# Working through a minibinder interface on a Campylobacterota MOSC domain-containing protein

The feature that stands out at this site is a phenylalanine, a greasy aromatic ring in a loop where most of the neighbors are charged or polar. The target is a MOSC domain-containing protein from Campylobacterota, and the sequence here may be just one domain of it. The binder is a 75-residue minibinder.

Target sequence: MSIKARVLSLFISVNDENKRVQKEKLELDVNGVVDDKFYAKNPNRLILITSTDAYSMAKDSGIELEYGSLGENILIDNNINDLTIGSQFKIGDLVFEITQNCTLCKGLSNIDPKLPDILKYDRGIFAKAVGNGLVKTDDSVII

Starting binder sequence: NDKELIEDFLYYLKAEKINDAVIDKLYDLAKKVKNEKLRDYMYNIADALAAGDMGKPSDEEVEEFRKELFKLAKQ

The two are predicted to dock like this:
Amino acid sequence: MSIKARVLSLFISVNDENKRVQKEKLELDVNGVVDDKFYAKNPNRLILITSTDAYSMAKDSGIELEYGSLGENILIDNNINDLTIGSQFKIGDLVFEITQNCTLCKGLSNIDPKLPDILKYDRGIFAKAVGNGLVKTDDSVII
Amino acid sequence: NDKELIEDFLYYLKAEKINDAVIDKLYDLAKKVKNEKLRDYMYNIADALAAGDMGKPSDEEVEEFRKELFKLAKQ
Repeated sequence: MSIKARVLSLFISVNDENKRVQKEKLELDVNGVVDDKFYAKNPNRLILITSTDAYSMAKDSGIELEYGSLGENILIDNNINDLTIGSQFKIGDLVFEITQNCTLCKGLSNIDPKLPDILKYDRGIFAKAVGNGLVKTDDSVII
Repeated sequence: NDKELIEDFLYYLKAEKINDAVIDKLYDLAKKVKNEKLRDYMYNIADALAAGDMGKPSDEEVEEFRKELFKLAKQ
């Protein structure tokens, strides 16, 4: 096993307007992120993990985004999007399993009309937690 | 049956305002579908609405969803 990335920031979505709330830790279980709007909704899209690469790609195209604005629950400092569906990895002590690639980005055109094409394959990955646990800022992503 | 679940799903997609209560109905309907591909498609629509990745669909877009939903239901 090796450390591939670290957790930089953590977020949940609240209310009808998808207000982004930054957290120092997330409580997770098999149904997703506790207190997140998407908790227990779609079992294949419970936890969105995005890397700083997505933000760098937007910036390279002249689009400055605040962290959290791509909808991620977990922002990491290195890309792990090449993991296949069903692959497992750890963040801190908690095991995750890849459930889906995040490939549909049409709503990102509300931020900038170029953004859906820029991030078509690079917005992030969806995962589910295998068990209950916490994820904290600065936790290691271990593969 | 899947036909009734699809018709109810389309009814809620046509709601005048699609707020979280309406979107929760969409999730509840998708959850009841046993056909995996149909369920995943319905979930993806609900997710897109909930995330703000899609706005209230036009009548034309709802009809496109209807065609695809019933196509998936036949598999």

That phenylalanine is the target's F38. Around it the target offers a lot of positive charge: K37 and K41 on the same loop, R45 a little further along, and R123 on another loop. Polar and small residues fill the gaps, notably N18, N42, P43 and G107, and D16 is a lone patch of negative charge near K37. The starting binder meets this surface with its helices 2 and 3 and the loop after helix 3. Its acids D20, D24, D47 and D53 face the basic residues, Y27 and Y43 supply aromatic surface, and the small A50 and A51 sit against F38.

Nobody has made or tested any of these binders: the structures are computed, and so is every statement about binding. Each step below changes the best design so far, and a mutation is kept only if the prediction improves.

## 1. L26→M

L26→M in the binder is expected to raise affinity for the target. It becomes part of the best design so far. Position 26 is in helix 2 and has no steady contact with the target, either as leucine or as methionine. The one recorded change is nearby: the side chain of the binder's D20 now also hydrogen-bonds to the backbone of the target's D16. Both residues at 26 are nonpolar and similar in size, so a small shift in the helix is a possible reason, but the contacts don't establish it.

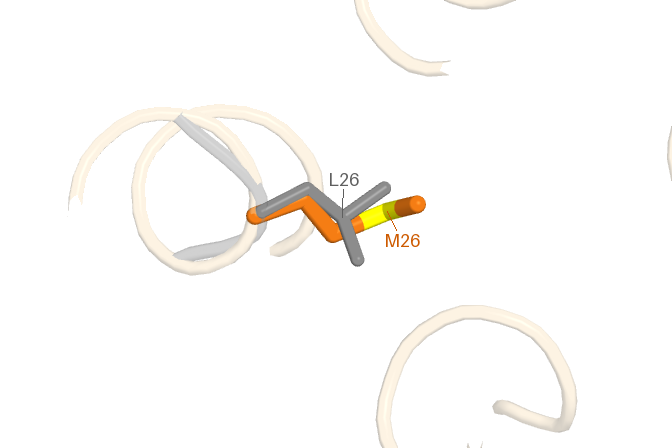
Close-up of L26→M, with the old side chain in gray and the new one in orange; no target residue (blue in these close-ups) is close enough to be drawn. Throughout, dashed lines are the polar contacts of just the one model drawn; the text counts only contacts that most of the models share.

## 2. K31→Q

If K31→Q is tested, it should come out behind the best design so far, so K31 stays. This is another helix 2 position without a steady target contact, and glutamine doesn't find one either. The change removes a positive charge from the binder. Elsewhere, the binder's D40 picks up a hydrogen bond to the target's N44, which would normally look like a plus. The contacts don't explain the predicted drop.

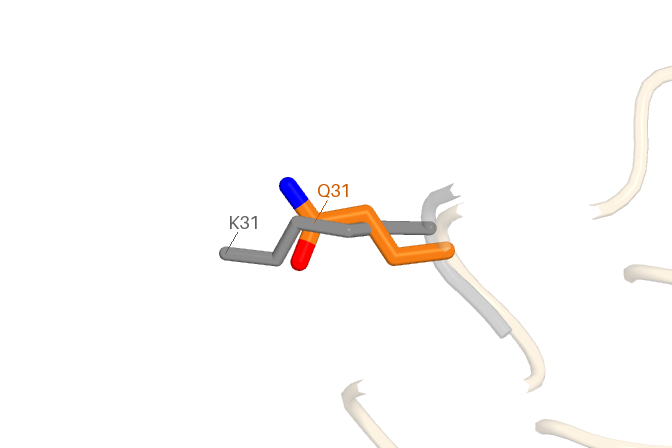
Close-up of K31→Q in the binder; no target residue is close enough to be drawn.

## 3. D20→L

The predicted effect of D20→L on binding is strongly negative, and D20 is retained. D20, in helix 2, does several jobs: its backbone and side chain both hydrogen-bond to the target's D16, and it forms a salt bridge with K37. It pays for this by sitting close to D16, which carries the same charge. Leucine only grazes D16 and K37. The likely reason for the loss is that a nonpolar side chain can't pair with the lysine's charge.

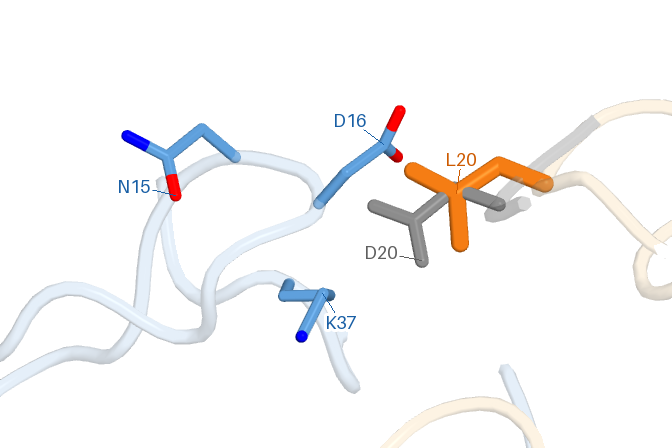
Close-up of D20→L in the binder, with the target's N15, D16 and K37.

## 4. D24→E

Note on D24→E: predicted binding goes down, and by a lot. The best design so far keeps D24. This helix 2 residue forms a salt bridge with the target's K41, and glutamate, with the same charge, still forms it. D40 gains a hydrogen bond to the target's N44, while D20 loses its side-chain hydrogen bond to the backbone of D16. Glutamate is longer than aspartate, which may disturb the fit here, but the contacts alone don't account for so large a fall.

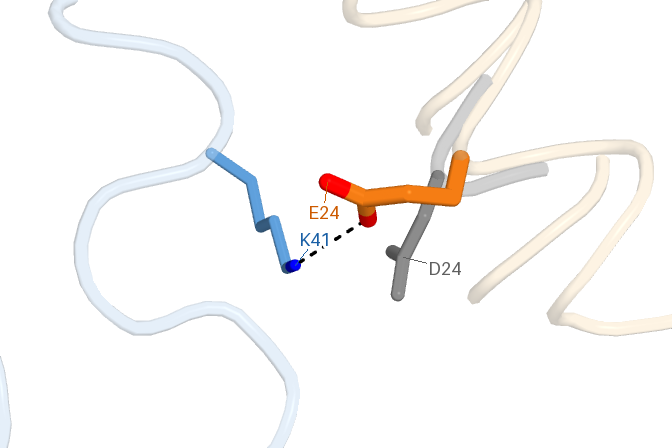
Close-up of D24→E in the binder, with the target's K41.

## 5. A51→P

The A51→P substitution is predicted to reduce affinity for the target sharply, so it is dropped. A51 is near the end of helix 3, where its backbone hydrogen-bonds to the target's N18 and its small side chain rests on F38. With proline, the model no longer settles on a trustworthy arrangement of the complex, so there are no new contacts to interpret. Proline lacks the backbone N–H of other residues and often disrupts helices, which is a plausible reason.

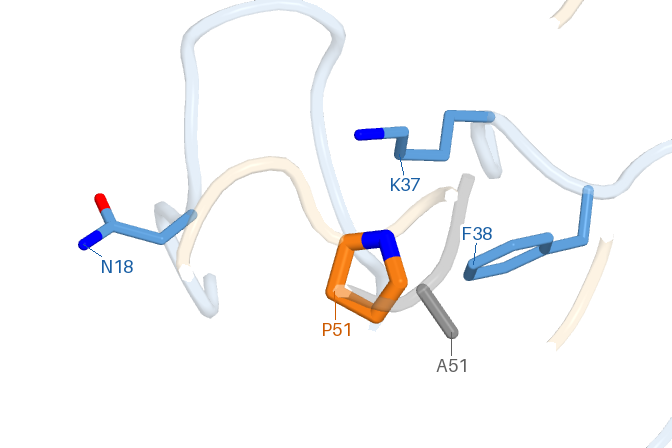
Close-up of A51→P in the binder, with the target's N18, K37 and F38.

## 6. Y43→S

Y43→S is likely, relative to the best design so far, detrimental to binding the target, going by the prediction. Y43 remains. In helix 3, this tyrosine lies against the target's N42 and P43. Serine gives up that packing and makes a backbone hydrogen bond to N42 instead. Next to it, the binder's N44 gains a hydrogen bond to N42 while D47 loses its own. The probable cause is the missing aromatic surface, which a side chain as small as serine can't replace.

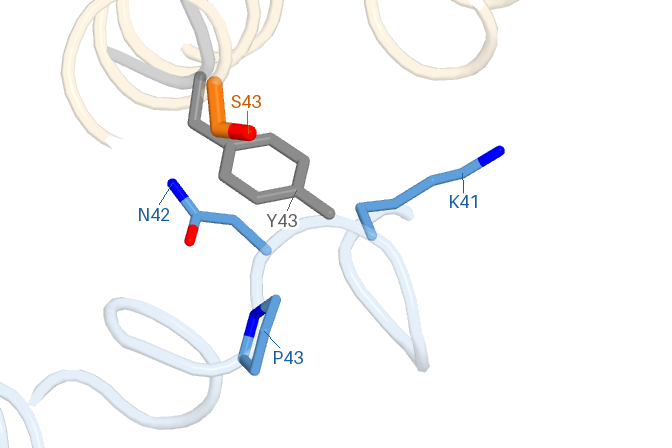
Close-up of Y43→S in the binder, with the target's K41, N42 and P43.

## 7. Y27→W

Y27→W in the binder is expected to lower affinity for the target, and the tyrosine stays. Y27 is in helix 2 and packs against the target's K41. Tryptophan keeps that contact and reaches F38 as well, so on paper it touches more of the site. The contacts therefore don't explain the result. Tryptophan's greater bulk may cost something in fit, but that is only a guess.

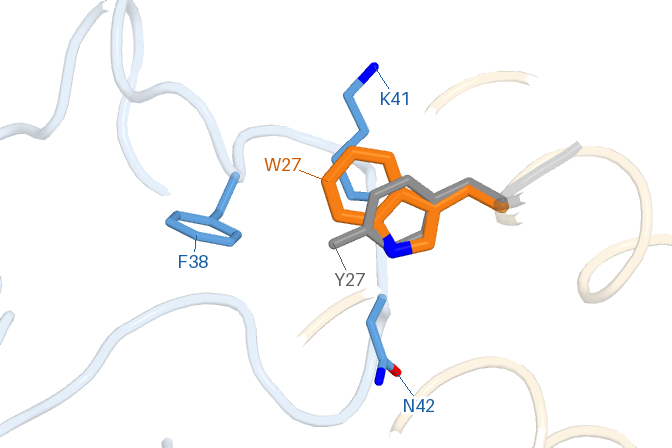
Close-up of Y27→W in the binder, with the target's F38, K41 and N42.

## 8. A50→S

If A50→S is tested, it should come out behind the best design so far, which therefore keeps its alanine. A50 sits in helix 3, with its backbone hydrogen-bonding to the target's N18 and K37 and its side chain against F38. Serine keeps every one of these contacts, so they offer no explanation. One possibility is that serine's polar hydroxyl is less at home than a plain methyl group beside a phenylalanine ring.

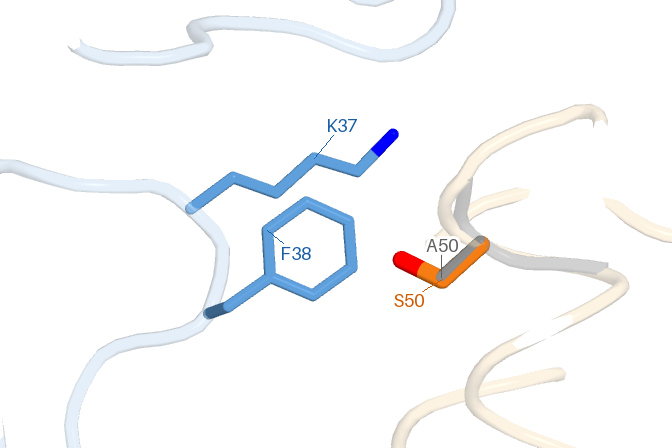
Close-up of A50→S in the binder, with the target's K37 and F38.

## 9. D53→P

The predicted effect of D53→P on binding is negative, and D53 is kept. It sits in the loop after helix 3, where its backbone hydrogen-bonds with the backbone of the target's G107 and its side chain forms a salt bridge with R123. Proline loses both and has only a glancing contact with N110. An uncharged side chain can't pair with an arginine, which probably accounts for at least part of the loss.

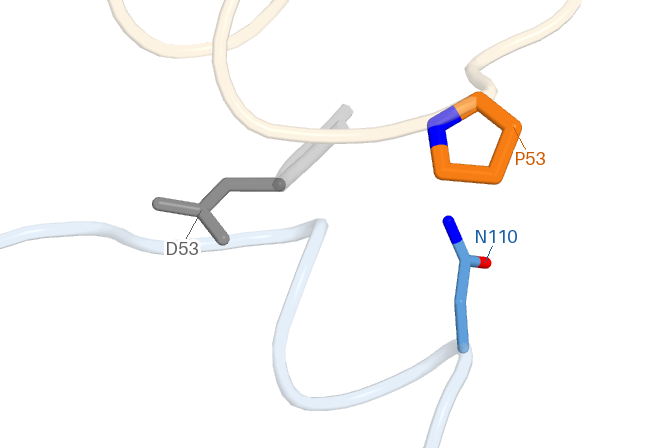
Close-up of D53→P, with the old binder laid onto the new pose and the target's N110.

## 10. D47→S

Note on D47→S: predicted binding goes up, and serine joins the best design so far. In helix 3, D47 hydrogen-bonds to the target's N42, packs on N42 and R45, and forms a salt bridge with R45. Serine keeps only the hydrogen bond to N42. Meanwhile the binder's D40 gains a hydrogen bond to the target's N44, and Y43 (through its backbone) and N44 gain ones to N42. These new polar contacts may make up for the lost salt bridge, though D40's also appeared in designs predicted to be worse.

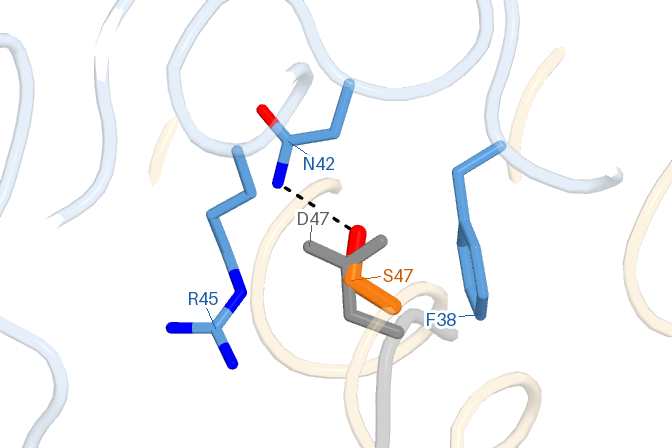
Close-up of D47→S in the binder, with the target's F38, N42 and R45.

## 11. A48→D

The A48→D substitution is predicted to enhance affinity for the target, so the best design so far now carries D48. The alanine, also in helix 3, has no steady contact with the target. Aspartate forms a salt bridge with R45, and the binder's N44 now hydrogen-bonds to R45 and packs on it. D53 gives up a salt bridge with that same arginine. Placing a negative charge within reach of R45 is the likely benefit.

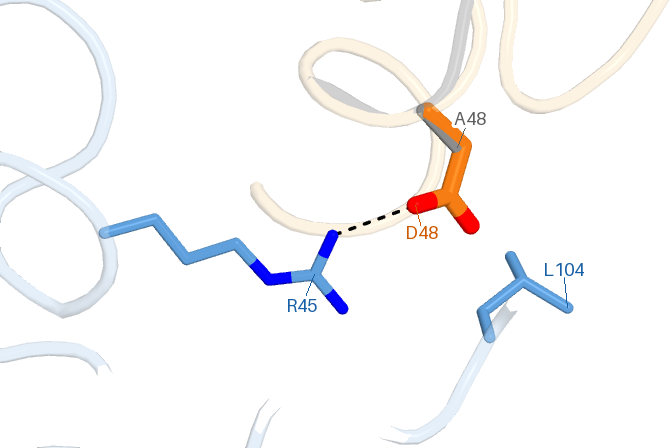
Close-up of A48→D in the binder, with the target's R45 and L104.

## 12. D20→W

D20→W is likely, relative to the best design so far, detrimental to binding the target, according to the model. D20 stays in place. Tryptophan does find contacts here, lying against the target's K37 and K41, but the hydrogen bonds to D16 and the salt bridge with K37 disappear. As with leucine in step 3, an uncharged side chain can't replace the aspartate's pairing with the lysine. The predicted drop is smaller this time, perhaps because tryptophan still covers some of the surface.

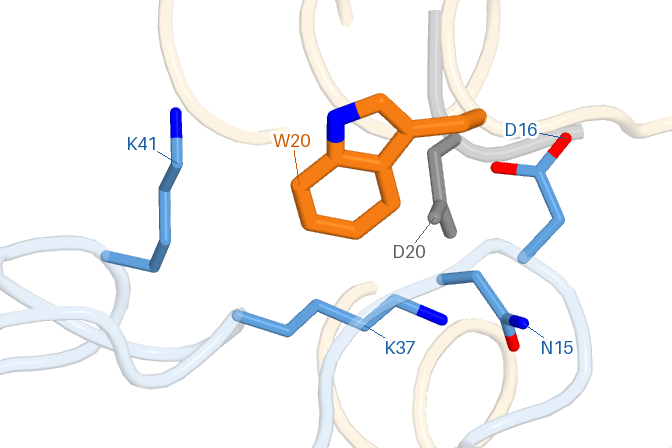
Close-up of D20→W in the binder, with the target's N15, D16, K37 and K41.

## 13. D40→E

D40→E in the binder is expected to leave affinity for the target about where it was, and the best design so far is unchanged. D40, in helix 3, hydrogen-bonds to the target's N44. Glutamate hydrogen-bonds to Q100 instead. The charge is the same and one polar partner is exchanged for another, which fits a result close to even.

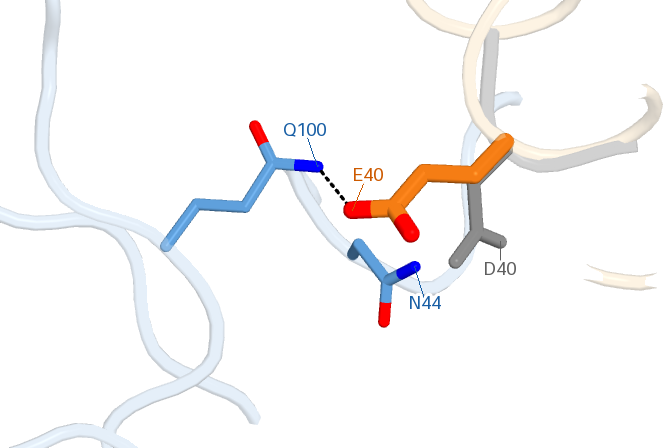
Close-up of D40→E in the binder, with the target's N44 and Q100.

## 14. N19→D

If N19→D is tested, it should come out about level with the best design so far, which keeps N19. This residue is in the loop just before helix 2 and has only a fleeting contact with the target's D16. The same is true of the aspartate. Two negative charges near each other could repel, but with so slight a contact the effect is probably small.

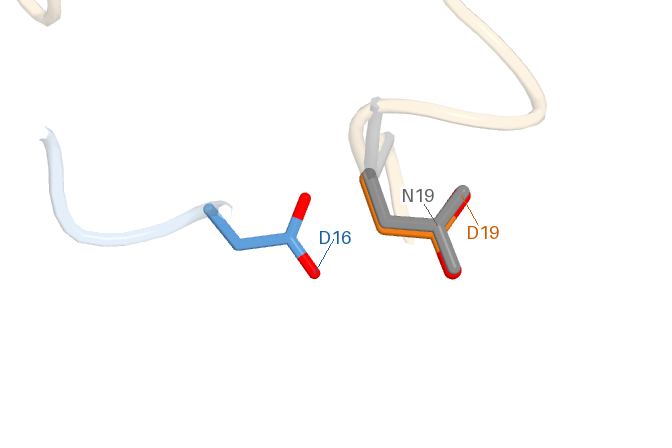
Close-up of N19→D in the binder, with the target's D16.

## 15. N44→L

The predicted effect of N44→L on binding is negative, so the asparagine is kept. In helix 3, the binder's N44 hydrogen-bonds to the target's N42, R45 and Q100 and packs on R45. Leucine only brushes N42 and R45. Its side chain can't hydrogen-bond, and that is the likely reason for the loss in such a polar neighborhood.

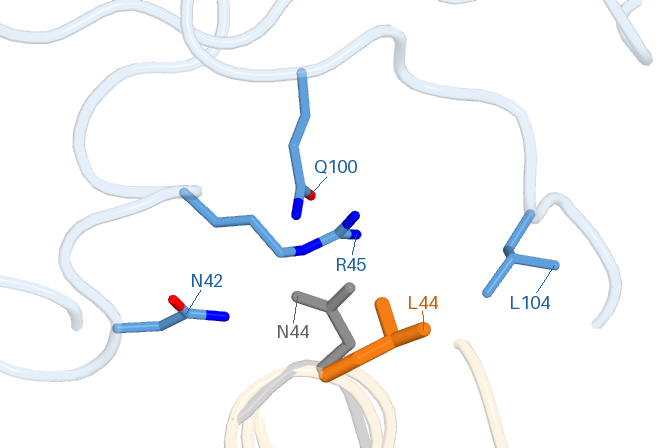
Close-up of N44→L in the binder, with the target's N42, R45, Q100 and L104.

## 16. A51→I

Note on A51→I: predicted binding goes down, by a large margin, and A51 stays. Isoleucine still packs on F38 and adds L104, but the backbone hydrogen bond to N18 is gone. The neighboring D53 changes partners too, packing on L104 and hydrogen-bonding to the backbones of C105 and K106 while losing its salt bridge with R123. Isoleucine is much bulkier than alanine, so it may be forcing this end of the binder to shift.

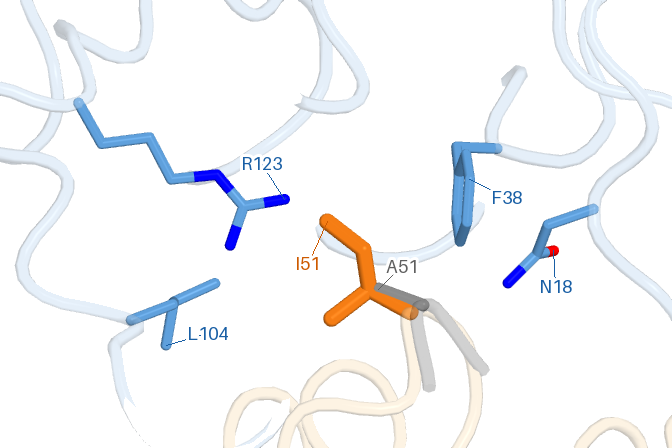
Close-up of A51→I in the binder, with the target's N18, F38, L104 and R123.

## 17. A51→T

The A51→T substitution is predicted to reduce affinity for the target, and alanine remains at 51. Threonine keeps the packing on F38 but, like isoleucine, loses the backbone hydrogen bond to N18. D53 also loses its backbone pairing with G107, while S47 now packs on R45. Threonine is larger than alanine as well, so tight space is again a reasonable inference.

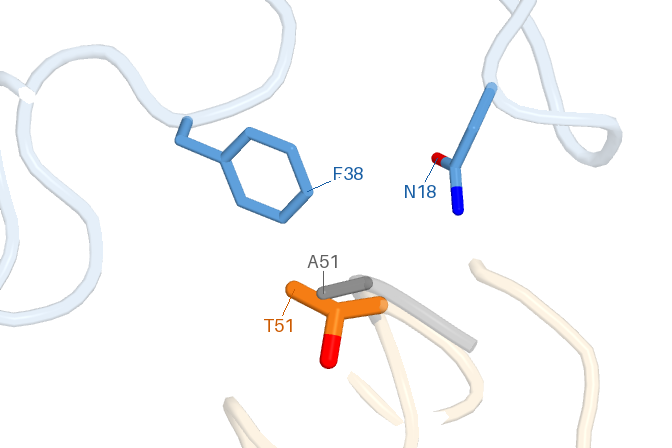
Close-up of A51→T in the binder, with the target's N18 and F38.

## 18. D24→K

D24→K is likely, relative to the best design so far, detrimental to binding the target, on the model's evidence. D24 is retained. The aspartate's salt bridge with K41 vanishes, and the new lysine makes no steady contact. Two positive charges repel, which is probably the cause. Even so, this drop is smaller than the one predicted for glutamate in step 4, so charge isn't the whole story at this position.

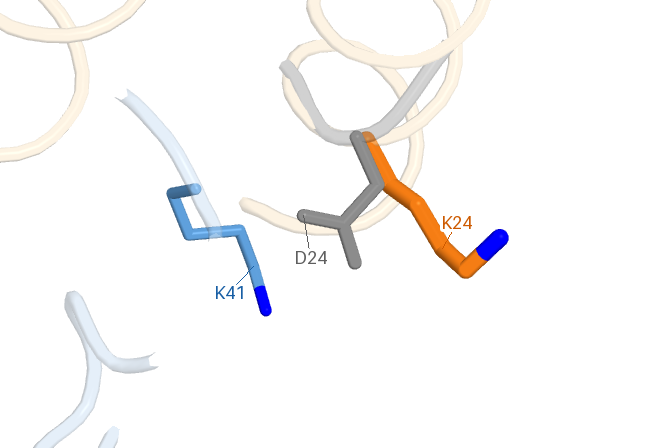
Close-up of D24→K in the binder, with the target's K41.

## 19. D48→Y

D48→Y in the binder is expected to leave affinity for the target roughly intact, so the best design so far keeps D48. The aspartate's salt bridge with R45 gives way to tyrosine packing on R45 and L104. D53 forms a salt bridge with R45, while N44 loses its hydrogen bond to that arginine and its packing there. Aromatic contact and the rearranged charge pairing may roughly offset what is lost.

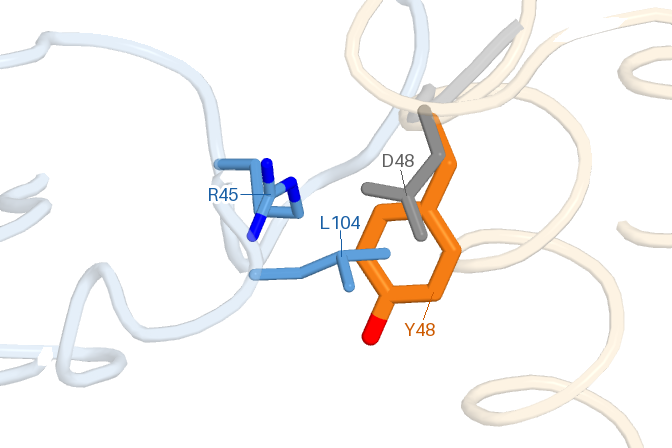
Close-up of D48→Y in the binder, with the target's R45 and L104.

## The overall best design

The best design overall is the one from step 11, which carries L26→M + D47→S + A48→D. It is predicted to bind far better than the starting binder.

Final binder sequence: NDKELIEDFLYYLKAEKINDAVIDKMYDLAKKVKNEKLRDYMYNIASDLAAGDMGKPSDEEVEEFRKELFKLAKQ

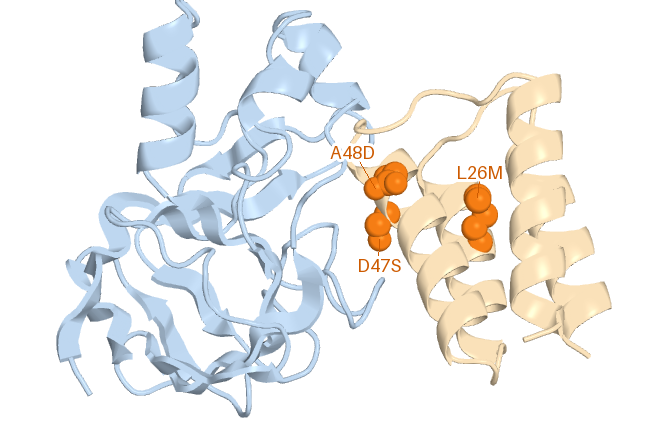
The whole final complex, with the target in pale blue, the binder in pale orange and the side chains that differ from the start as orange spheres.

## What this target wants from a binder

The predictions favor negative charge set precisely against the target's basic residues. At position 20, aspartate pairs with K37 and hydrogen-bonds to D16, and neither leucine nor tryptophan makes up for it. At 24, aspartate facing K41 is preferred to both lysine and the longer glutamate, so the right charge alone isn't enough. At 53, aspartate reaches R123 while its backbone pairs with G107, and proline gives up both.

More acid isn't automatically better. Near R45, the predictions prefer serine to aspartate at 47, then aspartate to alanine at 48. Tyrosine at 48 looks about as good as aspartate, so that position seems to accept either a charge or an aromatic ring over the arginine.

Against F38, the binder needs to stay small. Alanine at 51 is preferred to proline, isoleucine and threonine, and every replacement with a readable model loses the backbone hydrogen bond to N18. Alanine at 50 is preferred even to serine, though the contacts don't show why.

Around N42 and P43, tyrosine at 43 supplies useful surface that serine lacks, and asparagine at 44 supplies hydrogen bonding that leucine can't. Tyrosine is also preferred to tryptophan at 27, so extra aromatic contact isn't a guaranteed gain. Positions 19 and 40 tolerate the conservative changes tried there.

Finally, residues that don't touch the target can still matter: methionine at 26 is favored and glutamine at 31 is not, both for reasons the contacts leave open. For a new binder to this site, the predictions favor well-placed aspartates facing the lysines and arginines, alanines against F38, and polar or aromatic side chains around N42. They advise against bulk at 51 and against greasy replacements at 20 and 44.